# Designing a minibinder against a Lactobacillaceae Fe2+/Zn2+ uptake regulation protein

Target sequence: MIKTAGIGEALEVMKKNGLKITNQRSDMLQYLADRQDYYLPIKEIDLFLRQTYKHMSYETVYRNVQELEKISVLETRNFKNGLCVKYQCDFKNLKHCHFICEKCRRVIELKRPDLTDFQKQIPDCEINSTDFELFGVCADCLAAAV

Starting binder, 63 residues: PTAEEVREMLRSVLRELAHAEDSDEFDEAARTLLAIIQGPKRPYLTDAEVEDTLRRIAEKAAQ

This is the structural model for those sequences.
């Protein structure tokens, strides 16, 4: 079965950056890509990988996450329960707006907002970059609470 | 990190190395060990740099 078909762009970025494609990295990337709409706790990834690589250390998982974040294959964020990791959802547009559910860590991609109204507030300034994130409770979690 | 935390990290990675069953498992553990020894301010080594370091270690072990 073609299990790596969903991670082809990540593997290409790794090759361009001189990173070796190991079984551990491929398995981790596929697990995350299958769940790309969520930030997953790094400890969940650690537990998953240890099912196949019984002696793999947390430190090796963490190192891989850091290396893959550095080349924008993964994204990381600290939640109250620890470091969480997400597969890159758009390798062509790395700066976009996310809605992040605070209950289940679901991520919904949004279009980047029009900056016209912000620029009007600072007319003599140059805006070089933006970072837009929305936090709240997703529809599924709202329905489950009632 | 504290000296005790580094000791625990090293112990965990050395156990991982001791149980490596193929070259990928060994390489992953070795890269982690090198990252711990070199510290957080050093950029992570490329795969090519790790392979070169591992080759040099293997050559010295064979004498």
């Amino acid at each position: 079965m073609i299990k790596t078909a969903g991670i082809g762009e990540a593997l290409e970025v790794m090759k361009k950056n001189g990173l070796k494609i190991t079984n551990q990295r491929s398995d981790m990337l596929q697990y995350l890509a299958d769940r790309q709409d969520y930030y997953l706790p790094i400890k969940e990834i650690d537990l998953f990988l240890r099912q196949t690589y019984k002696h793999m250390s947390y430190e090796t998982v963490y190192r891989n996450v850091q290396e893959l974040e550095k080349i924008s294959v993964l994204e990381t964020r600290n939640f109250k329960n620890g470091l969480c990791v997400k597969y890159q959802c758009d390798f062509k547009n790395l700066k976009h707006c996310h809605f992040i559910c605070e209950k289940c860590r679901r991520v919904i991609e949004l279009k980047r907002p029009d900056l016209t109204d912000f620029q009007k507030q600072i007319p003599d300034c140059e805006i070089n970059s933006t970072d837009f994130e929305l936090f709240g409770v997703c529809a599924d979690c709202l329905a489950a609470a009632v | 990190p504290t000296a005790e935390e580094v000791r625990e990290m090293l112990r965990s990675v050395l156990r991982e190395l001791a149980h490596a069953e193929d070259s990928d498992e060994f390489d992953e553990a070795a890269r982690t060990l090198l990252a711990i020894i070199q510290g957080p301010k050093r950029p992570y080594l490329t795969d090519a740099e790790v392979e070169d370091t591992l080759r040099r270690i293997a050559e010295k072990a064979a004498q």

The site on this Fe2+/Zn2+ uptake regulation protein is largely polar and spans two stretches, Lys20 to Arg25 and Tyr53 to Glu67. It offers positive charges at Lys20, Arg25 and Arg63, and hydroxyl groups at Thr22, Ser57 and Thr60. The binder meets it with helices 1 and 2.

All structures and binding changes here are computed, and none is confirmed by measurement. Each step makes substitutions in the incumbent, the best binder so far.

## 1. Ala29→Thr

Ala29, on the binder's helix 2, grazes target Thr60. Per the model, binding moves downward with threonine here, and the starting design remains the incumbent. The variant has no reliable pose, possibly because a branched side chain needs more room than this spot allows.

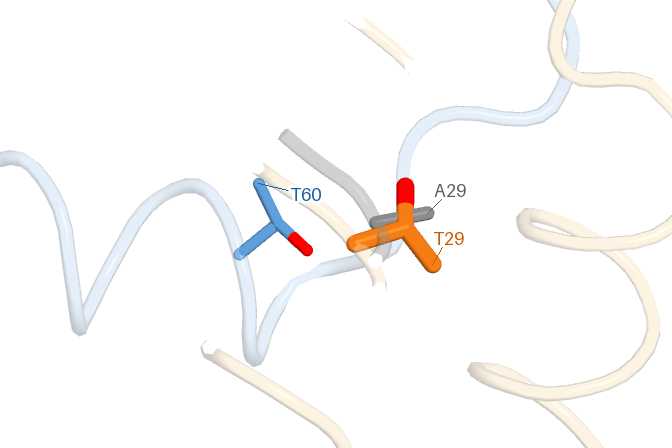
Ala29→Thr beside target Thr60, with the old side chain gray, the new one orange and target residues blue. The close-ups each come from a single predicted structure, whose polar contacts are dashed; the description keeps to bonds found in a majority of the models.

## 2. Arg31→Glu and Thr32→Ser

On helix 2, Arg31 lies against target Arg63, while Thr32 touches target Glu59 and Thr60 and hydrogen-bonds to Thr60 and Arg63. Carrying both substitutions, the binder is predicted to improve and becomes the incumbent.

Glu31 still rests against Arg63. Ser32 keeps the hydrogen bonds but loses contact with Glu59. Replacing a positive charge beside an arginine with a negative one plausibly helps, though neither substitution is tested alone.

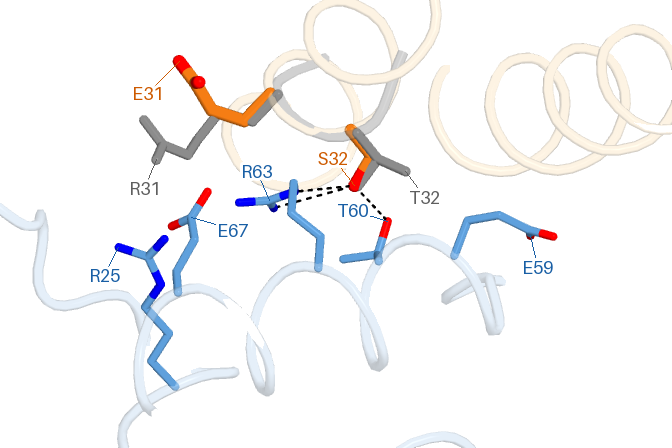
Arg31→Glu and Thr32→Ser with target Arg25, Glu59, Thr60, Arg63 and Glu67.

## 3. Ala29→Trp

Ala29, still in light contact with target Thr60, becomes tryptophan. Modelled binding strength seems far lower than for the incumbent, so alanine stays. No dependable pose emerges. With both threonine and tryptophan faring worse, the position probably has little room to spare.

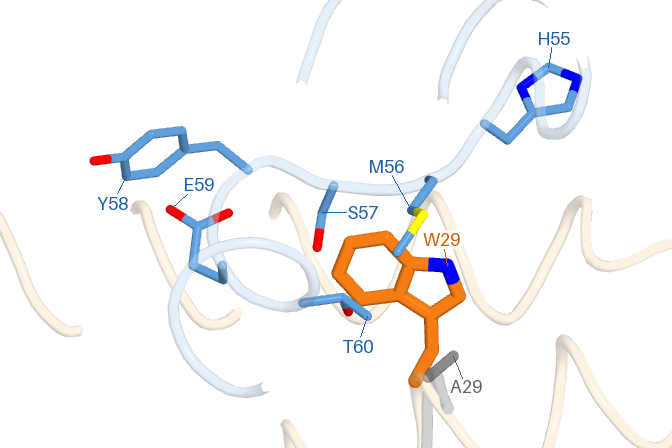
Ala29→Trp laid onto the incumbent's pose, with target His55 through Thr60.

## 4. Glu28→Ser

Glu28, on helix 2, forms salt bridges with target Arg25 and Arg63, hydrogen-bonds to Thr22 and Asn64, and touches Gln24. Its backbone also bonds to Arg63. Predicted affinity for the serine variant goes up, making it the incumbent.

Ser28 hydrogen-bonds to target Gln24 and Arg63 and keeps the backbone bond. The salt bridges are gone, as is the bond from binder Asp24 to the backbone of target Asn23. The contacts do not readily explain the gain.

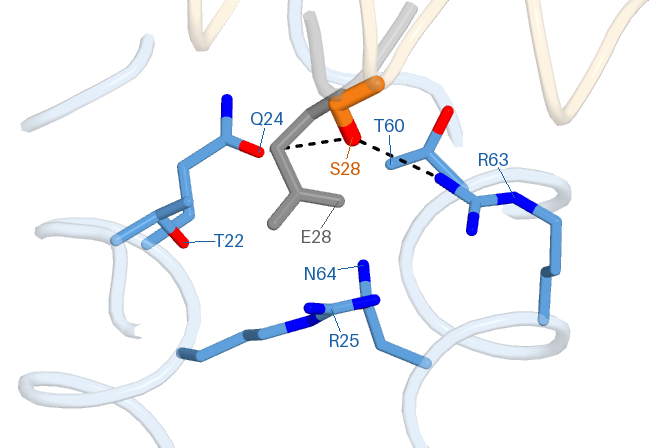
Glu28→Ser among target Thr22, Gln24, Arg25, Thr60, Arg63 and Asn64.

## 5. Glu31→Asp

Glu31, which leans on target Arg63, is shortened by one carbon. Per the model, binding moves downward, and glutamate is retained. Asp31 has the same charge and still touches Arg63, so the contacts show no clear cause. The longer side chain may place its charge better.

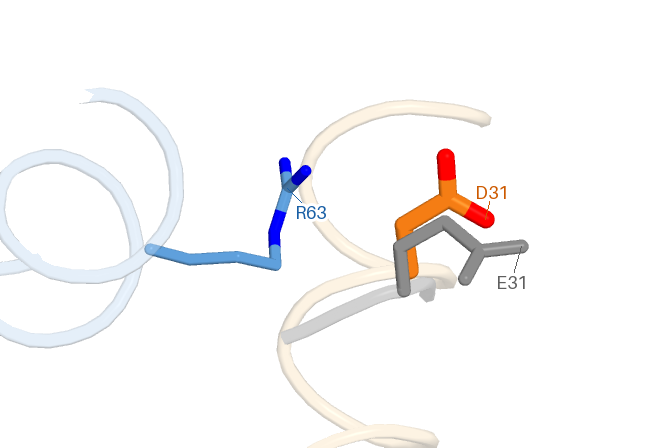
Glu31→Asp next to target Arg63.

## 6. Ser12→Glu, Arg15→Val, Glu16→Asn and Asp24→Ser

On helix 1, Ser12 brushes target Ser57 and Glu59, and Arg15 brushes His55. Binder Glu16 lies along target His55, Met56, Ser57 and Thr60, hydrogen-bonding to both hydroxyls and the Ser57 backbone. On helix 2, Asp24 pairs with target Lys20 and touches Thr22.

With these substitutions, the binder is severely impaired in predicted binding, and the incumbent stands. There is no trustworthy pose. Losing the carboxylates at 16 and 24 is a plausible cause, but the four effects cannot be separated.

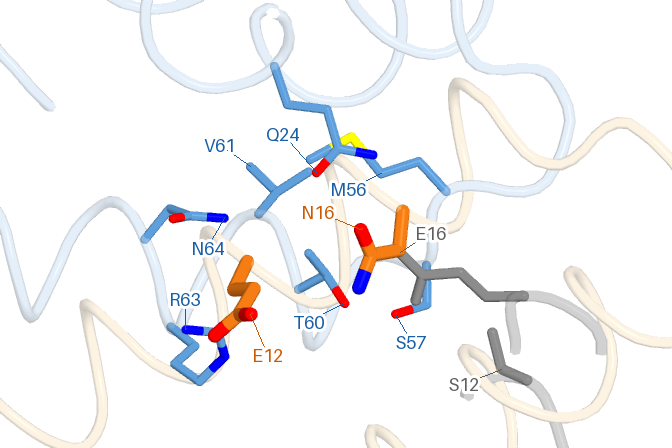
Glu16→Asn and Ser12→Glu laid onto the incumbent's pose, with target residues including Met56, Ser57 and Thr60.

## 7. Ser32→Asn

Ser32 sits against target Thr60 and hydrogen-bonds to it and to Arg63. Computed binding strength with asparagine seems far lower, so serine stays. The variant cannot be placed with confidence. Serine and threonine both make these bonds, which suggests that a short hydroxyl side chain fits where a longer amide does not.

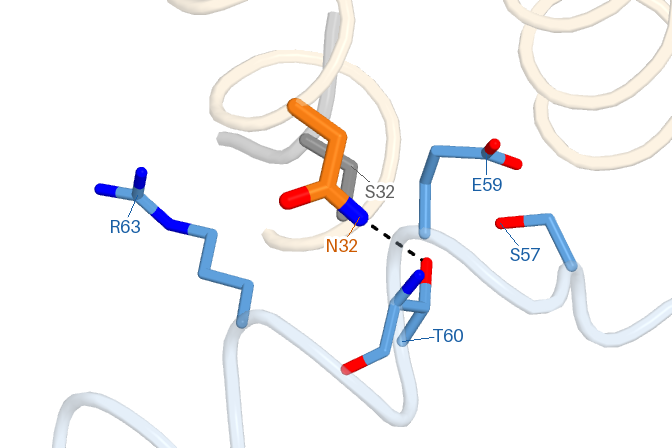
Ser32→Asn with target Ser57, Glu59, Thr60 and Arg63.

## 8. Ala35→Tyr

Ala35, a turn further along helix 2, only just reaches target Arg63. Predicted affinity for the tyrosine variant goes up, and it becomes the incumbent.

Tyr35 packs against Arg63, while binder Ile36 eases off target Glu59. An aromatic ring offers a broad surface to arginine's flat, charged end, which may account for the gain.

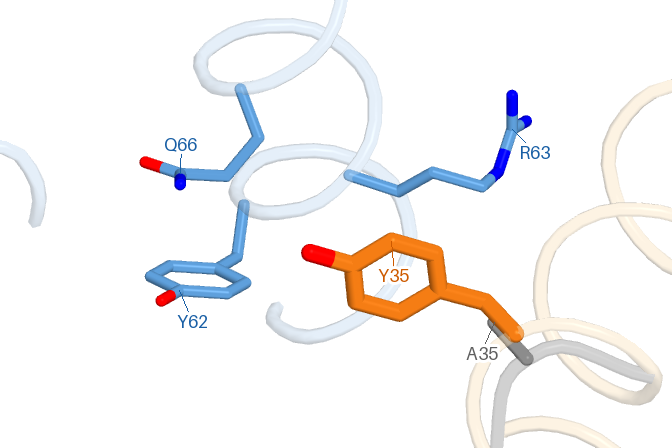
Ala35→Tyr with target Tyr62, Arg63 and Gln66.

## 9. Glu16→Val, Asp27→Ser, Ser28→Ala and Tyr35→Phe

Glu16 hydrogen-bonds to target Ser57 and Thr60. On helix 2, Asp27 forms a salt bridge with target Lys20, Ser28 bonds to target Gln24 and Arg63, and Tyr35 rests on that arginine. Per the model, binding moves sharply downward, and nothing is carried forward.

No reliable pose is found. Each substitution removes a charge or a hydroxyl, so lost polar bonding is a likely cause, though no single change can be blamed.

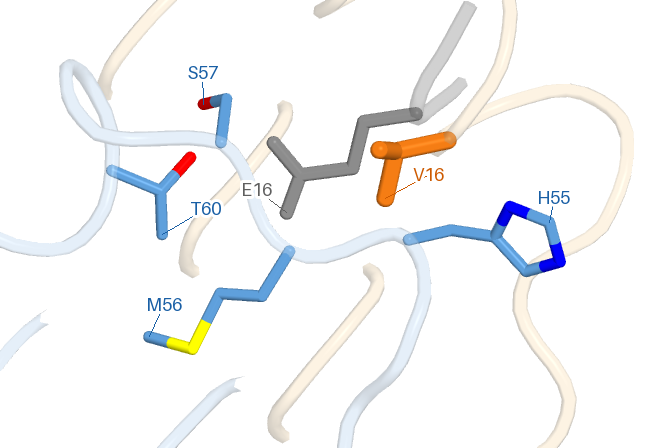
Glu16→Val laid onto the incumbent's pose, with target His55, Met56, Ser57 and Thr60.

## 10. Lys41→Gln

Lys41 lies in a binder loop and has no lasting contact with the target. Carrying glutamine, the binder is predicted to bind less well, so lysine stays. Gln41 makes no lasting contact either, and the interface leaves this result unexplained.

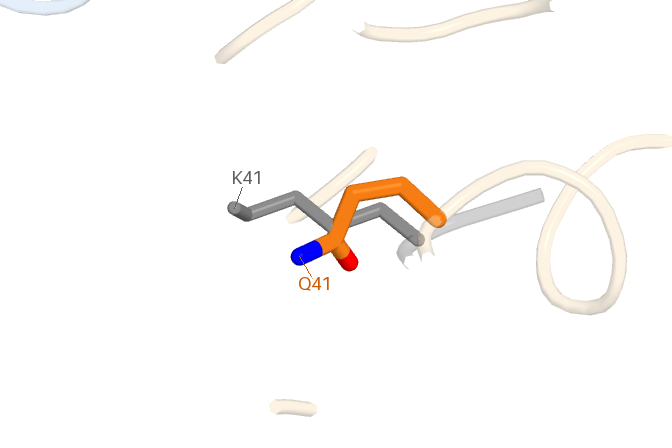
Lys41→Gln, with no target residue near enough to draw.

## 11. Ser23→Glu

Ser23, early in helix 2, grazes target Lys20. Modelled binding strength with glutamate seems about level with the incumbent, which is kept. Despite the nearby positive charge, binder Glu23 finds no steady partner in this variant.

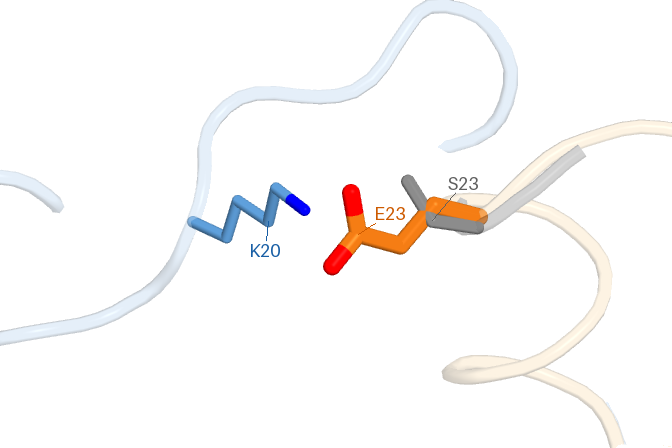
Ser23→Glu near target Lys20.

## 12. Ser12→His, Glu16→His, Ser28→Ala and Glu31→Leu

Ser12 skims target Ser57 and Glu59, Glu16 bonds to target Ser57 and Thr60, and Ser28 bonds to target Gln24 and Arg63. Glu31 now forms a salt bridge with target Arg63, close to the like charge of Glu67. Predicted affinity goes down steeply, leaving the incumbent in place.

The variant lacks a credible pose. Disturbing polar contacts on both helices at once may be more than the interface tolerates.

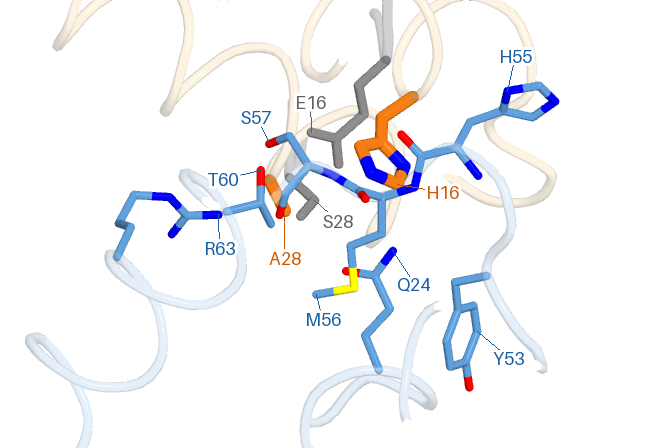
Glu16→His and Ser28→Ala laid onto the incumbent's pose, with target residues including Gln24, Ser57, Thr60 and Arg63.

## 13. Glu16→Ser

Glu16 touches target His55 and Met56 and bonds to Ser57 and Thr60. Per the model, binding moves far downward with serine, so glutamate stays.

No reliable pose remains, and here the loss belongs to position 16 alone. Serine is probably too short to replace a carboxylate that accepts hydrogen bonds from the target's backbone and hydroxyls together.

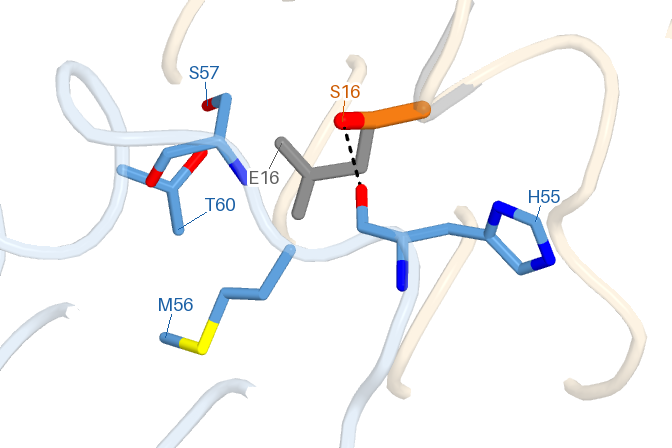
Glu16→Ser with target His55, Met56, Ser57 and Thr60.

## 14. Glu16→Asp, Ser32→Ala, Tyr35→Leu and Ile36→Val

Glu16 bonds to target Ser57 and Thr60, and Ser32 to target Thr60 and Arg63. Tyr35 lies on that arginine, and Ile36 brushes target Glu59. With all four replaced, the binder is greatly impaired in modelled binding, and the incumbent holds.

The pose is uncertain. Aspartate keeps the charge at 16 but may lack the reach, and losing the hydroxyl at 32 or the ring at 35 could also matter.

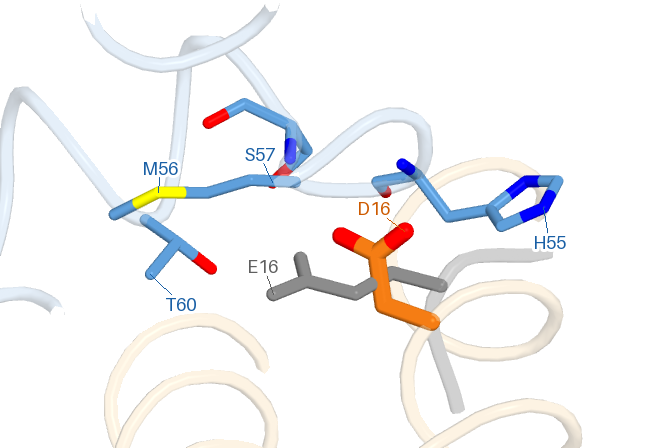
Glu16→Asp laid onto the incumbent's pose, with target His55, Met56, Ser57 and Thr60.

## 15. Ser28→Glu and Glu51→Ala

Ser28 bonds to target Gln24 and Arg63, while Glu51, on helix 3, has no steady target contact. Computed binding strength seems lower than for the incumbent, and neither substitution is kept.

Glu28 regains its salt bridges with target Arg25 and Arg63 and its bonds to Thr22 and Asn64. Binder Ser12 and Ile36 engage target Glu59, and binder Asp24 bonds to the backbone of target Asn23. As in step 4, richer contacts do not mean better predicted binding, although Glu51→Ala may contribute here.

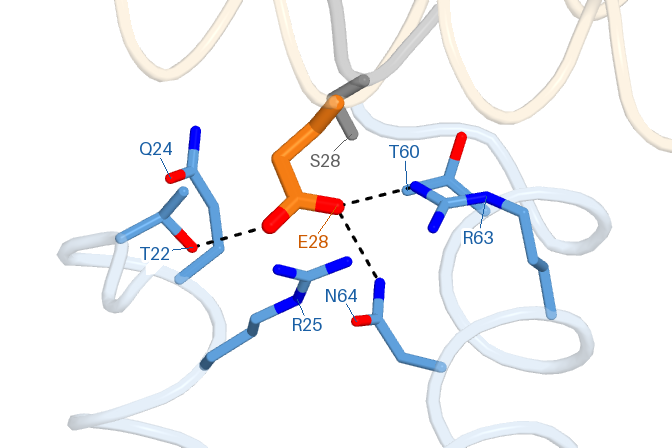
Ser28→Glu among target Thr22, Gln24, Arg25, Thr60, Arg63 and Asn64.

## 16. Glu16→Arg

Glu16, the hydrogen-bond partner of target Ser57 and Thr60, has its charge reversed. Predicted affinity goes down by a wide margin, and glutamate is retained. There is no dependable pose. Arginine is bulkier and its side chain donates hydrogen bonds, so it presumably cannot fill an acceptor's role.

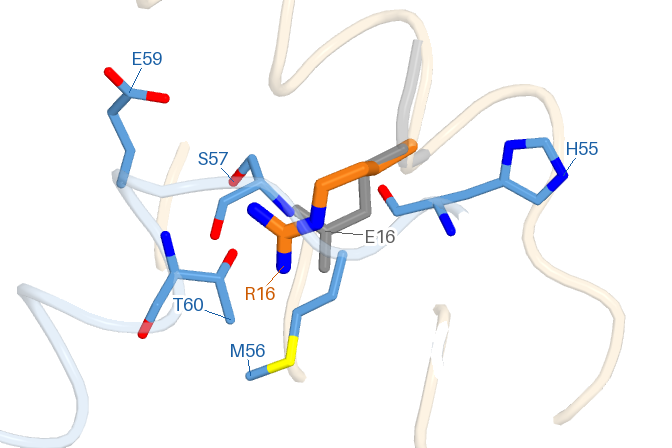
Glu16→Arg laid onto the incumbent's pose, with target His55, Met56, Ser57, Glu59 and Thr60.

## 17. Pro1→Met, Ser23→Glu, Glu25→Asp and Ser28→Glu

Pro1, at the binder's N-terminus, and Glu25, on helix 2, have no steady target contact in the incumbent. Ser23 grazes target Lys20, and Ser28 bonds to target Gln24 and Arg63. Per the model, binding moves upward, and this variant becomes the incumbent.

Met1 makes no steady contact. Binder Glu23 forms a salt bridge with target Lys20, while binder Asp24 gives up that lysine and bonds to target Asn23. Binder Asp25 hydrogen-bonds to target Gln24, and Glu28 again engages target Thr22, Arg25, Arg63 and Asn64.

Ser23→Glu is about neutral alone, and designs with Glu28 fare worse in steps 4 and 15. The neighbouring acids may therefore work as a set, but no one substitution can be credited.

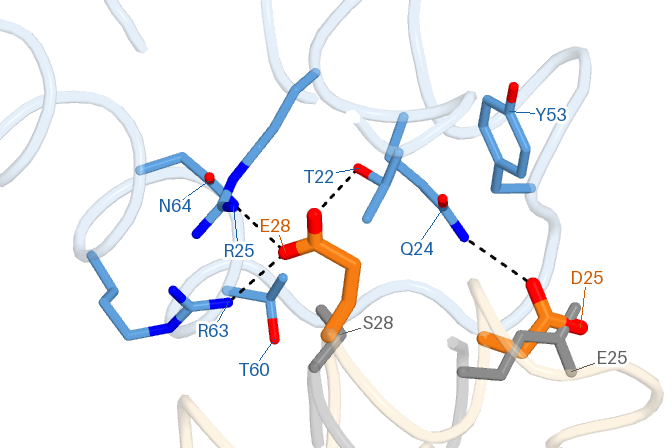
Ser28→Glu and Glu25→Asp with target residues including Thr22, Gln24, Arg25, Arg63 and Asn64.

## What this target wants

The best design comes from step 17 and is predicted to bind far better than the start, with a confidently modelled interface. It carries Pro1→Met, Ser23→Glu, Glu25→Asp, Arg31→Glu, Thr32→Ser and Ala35→Tyr, with position 28 back at its original glutamate.

Final binder: MTAEEVREMLRSVLRELAHAEDEDDFDEAAESLLYIIQGPKRPYLTDAEVEDTLRRIAEKAAQ

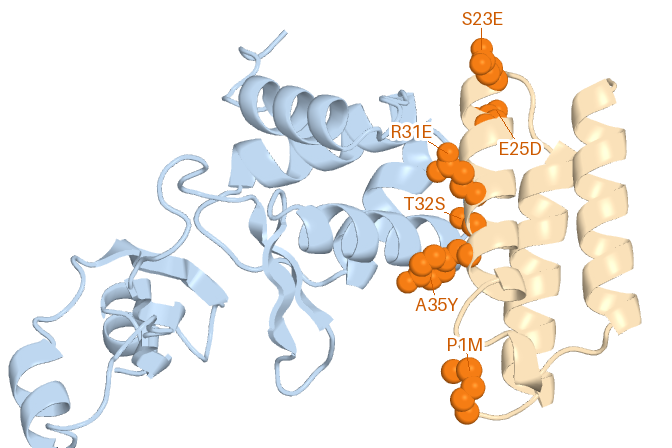
The final complex, with the target pale blue, the binder pale orange and side chains that differ from the start as orange spheres.

On helix 1, the predictions favor glutamate at 16, bonding to target Ser57 and Thr60. Around it, binder Met9 and Val13 rest on target Glu59, and His19 on target His55, though these positions are never varied.

On helix 2, they favor an acidic face toward the target's lysine and arginines. Binder Glu23 and Asp27 pair with target Lys20, and binder Asp24 and Asp25 bond to target Asn23 and Gln24. Glutamates at 28 and 31 meet target Arg25 and Arg63. Glutamate does better than aspartate at 31, whereas the choice between serine and glutamate at 28 appears to depend on its neighbours. A small hydroxyl side chain at 32 and tyrosine at 35 complete the setting around target Arg63.

The predictions disfavor replacing Glu16, enlarging Ala29, putting asparagine at 32 and, for reasons the contacts do not show, glutamine at 41. They also caution against judging a design by how many contacts it makes.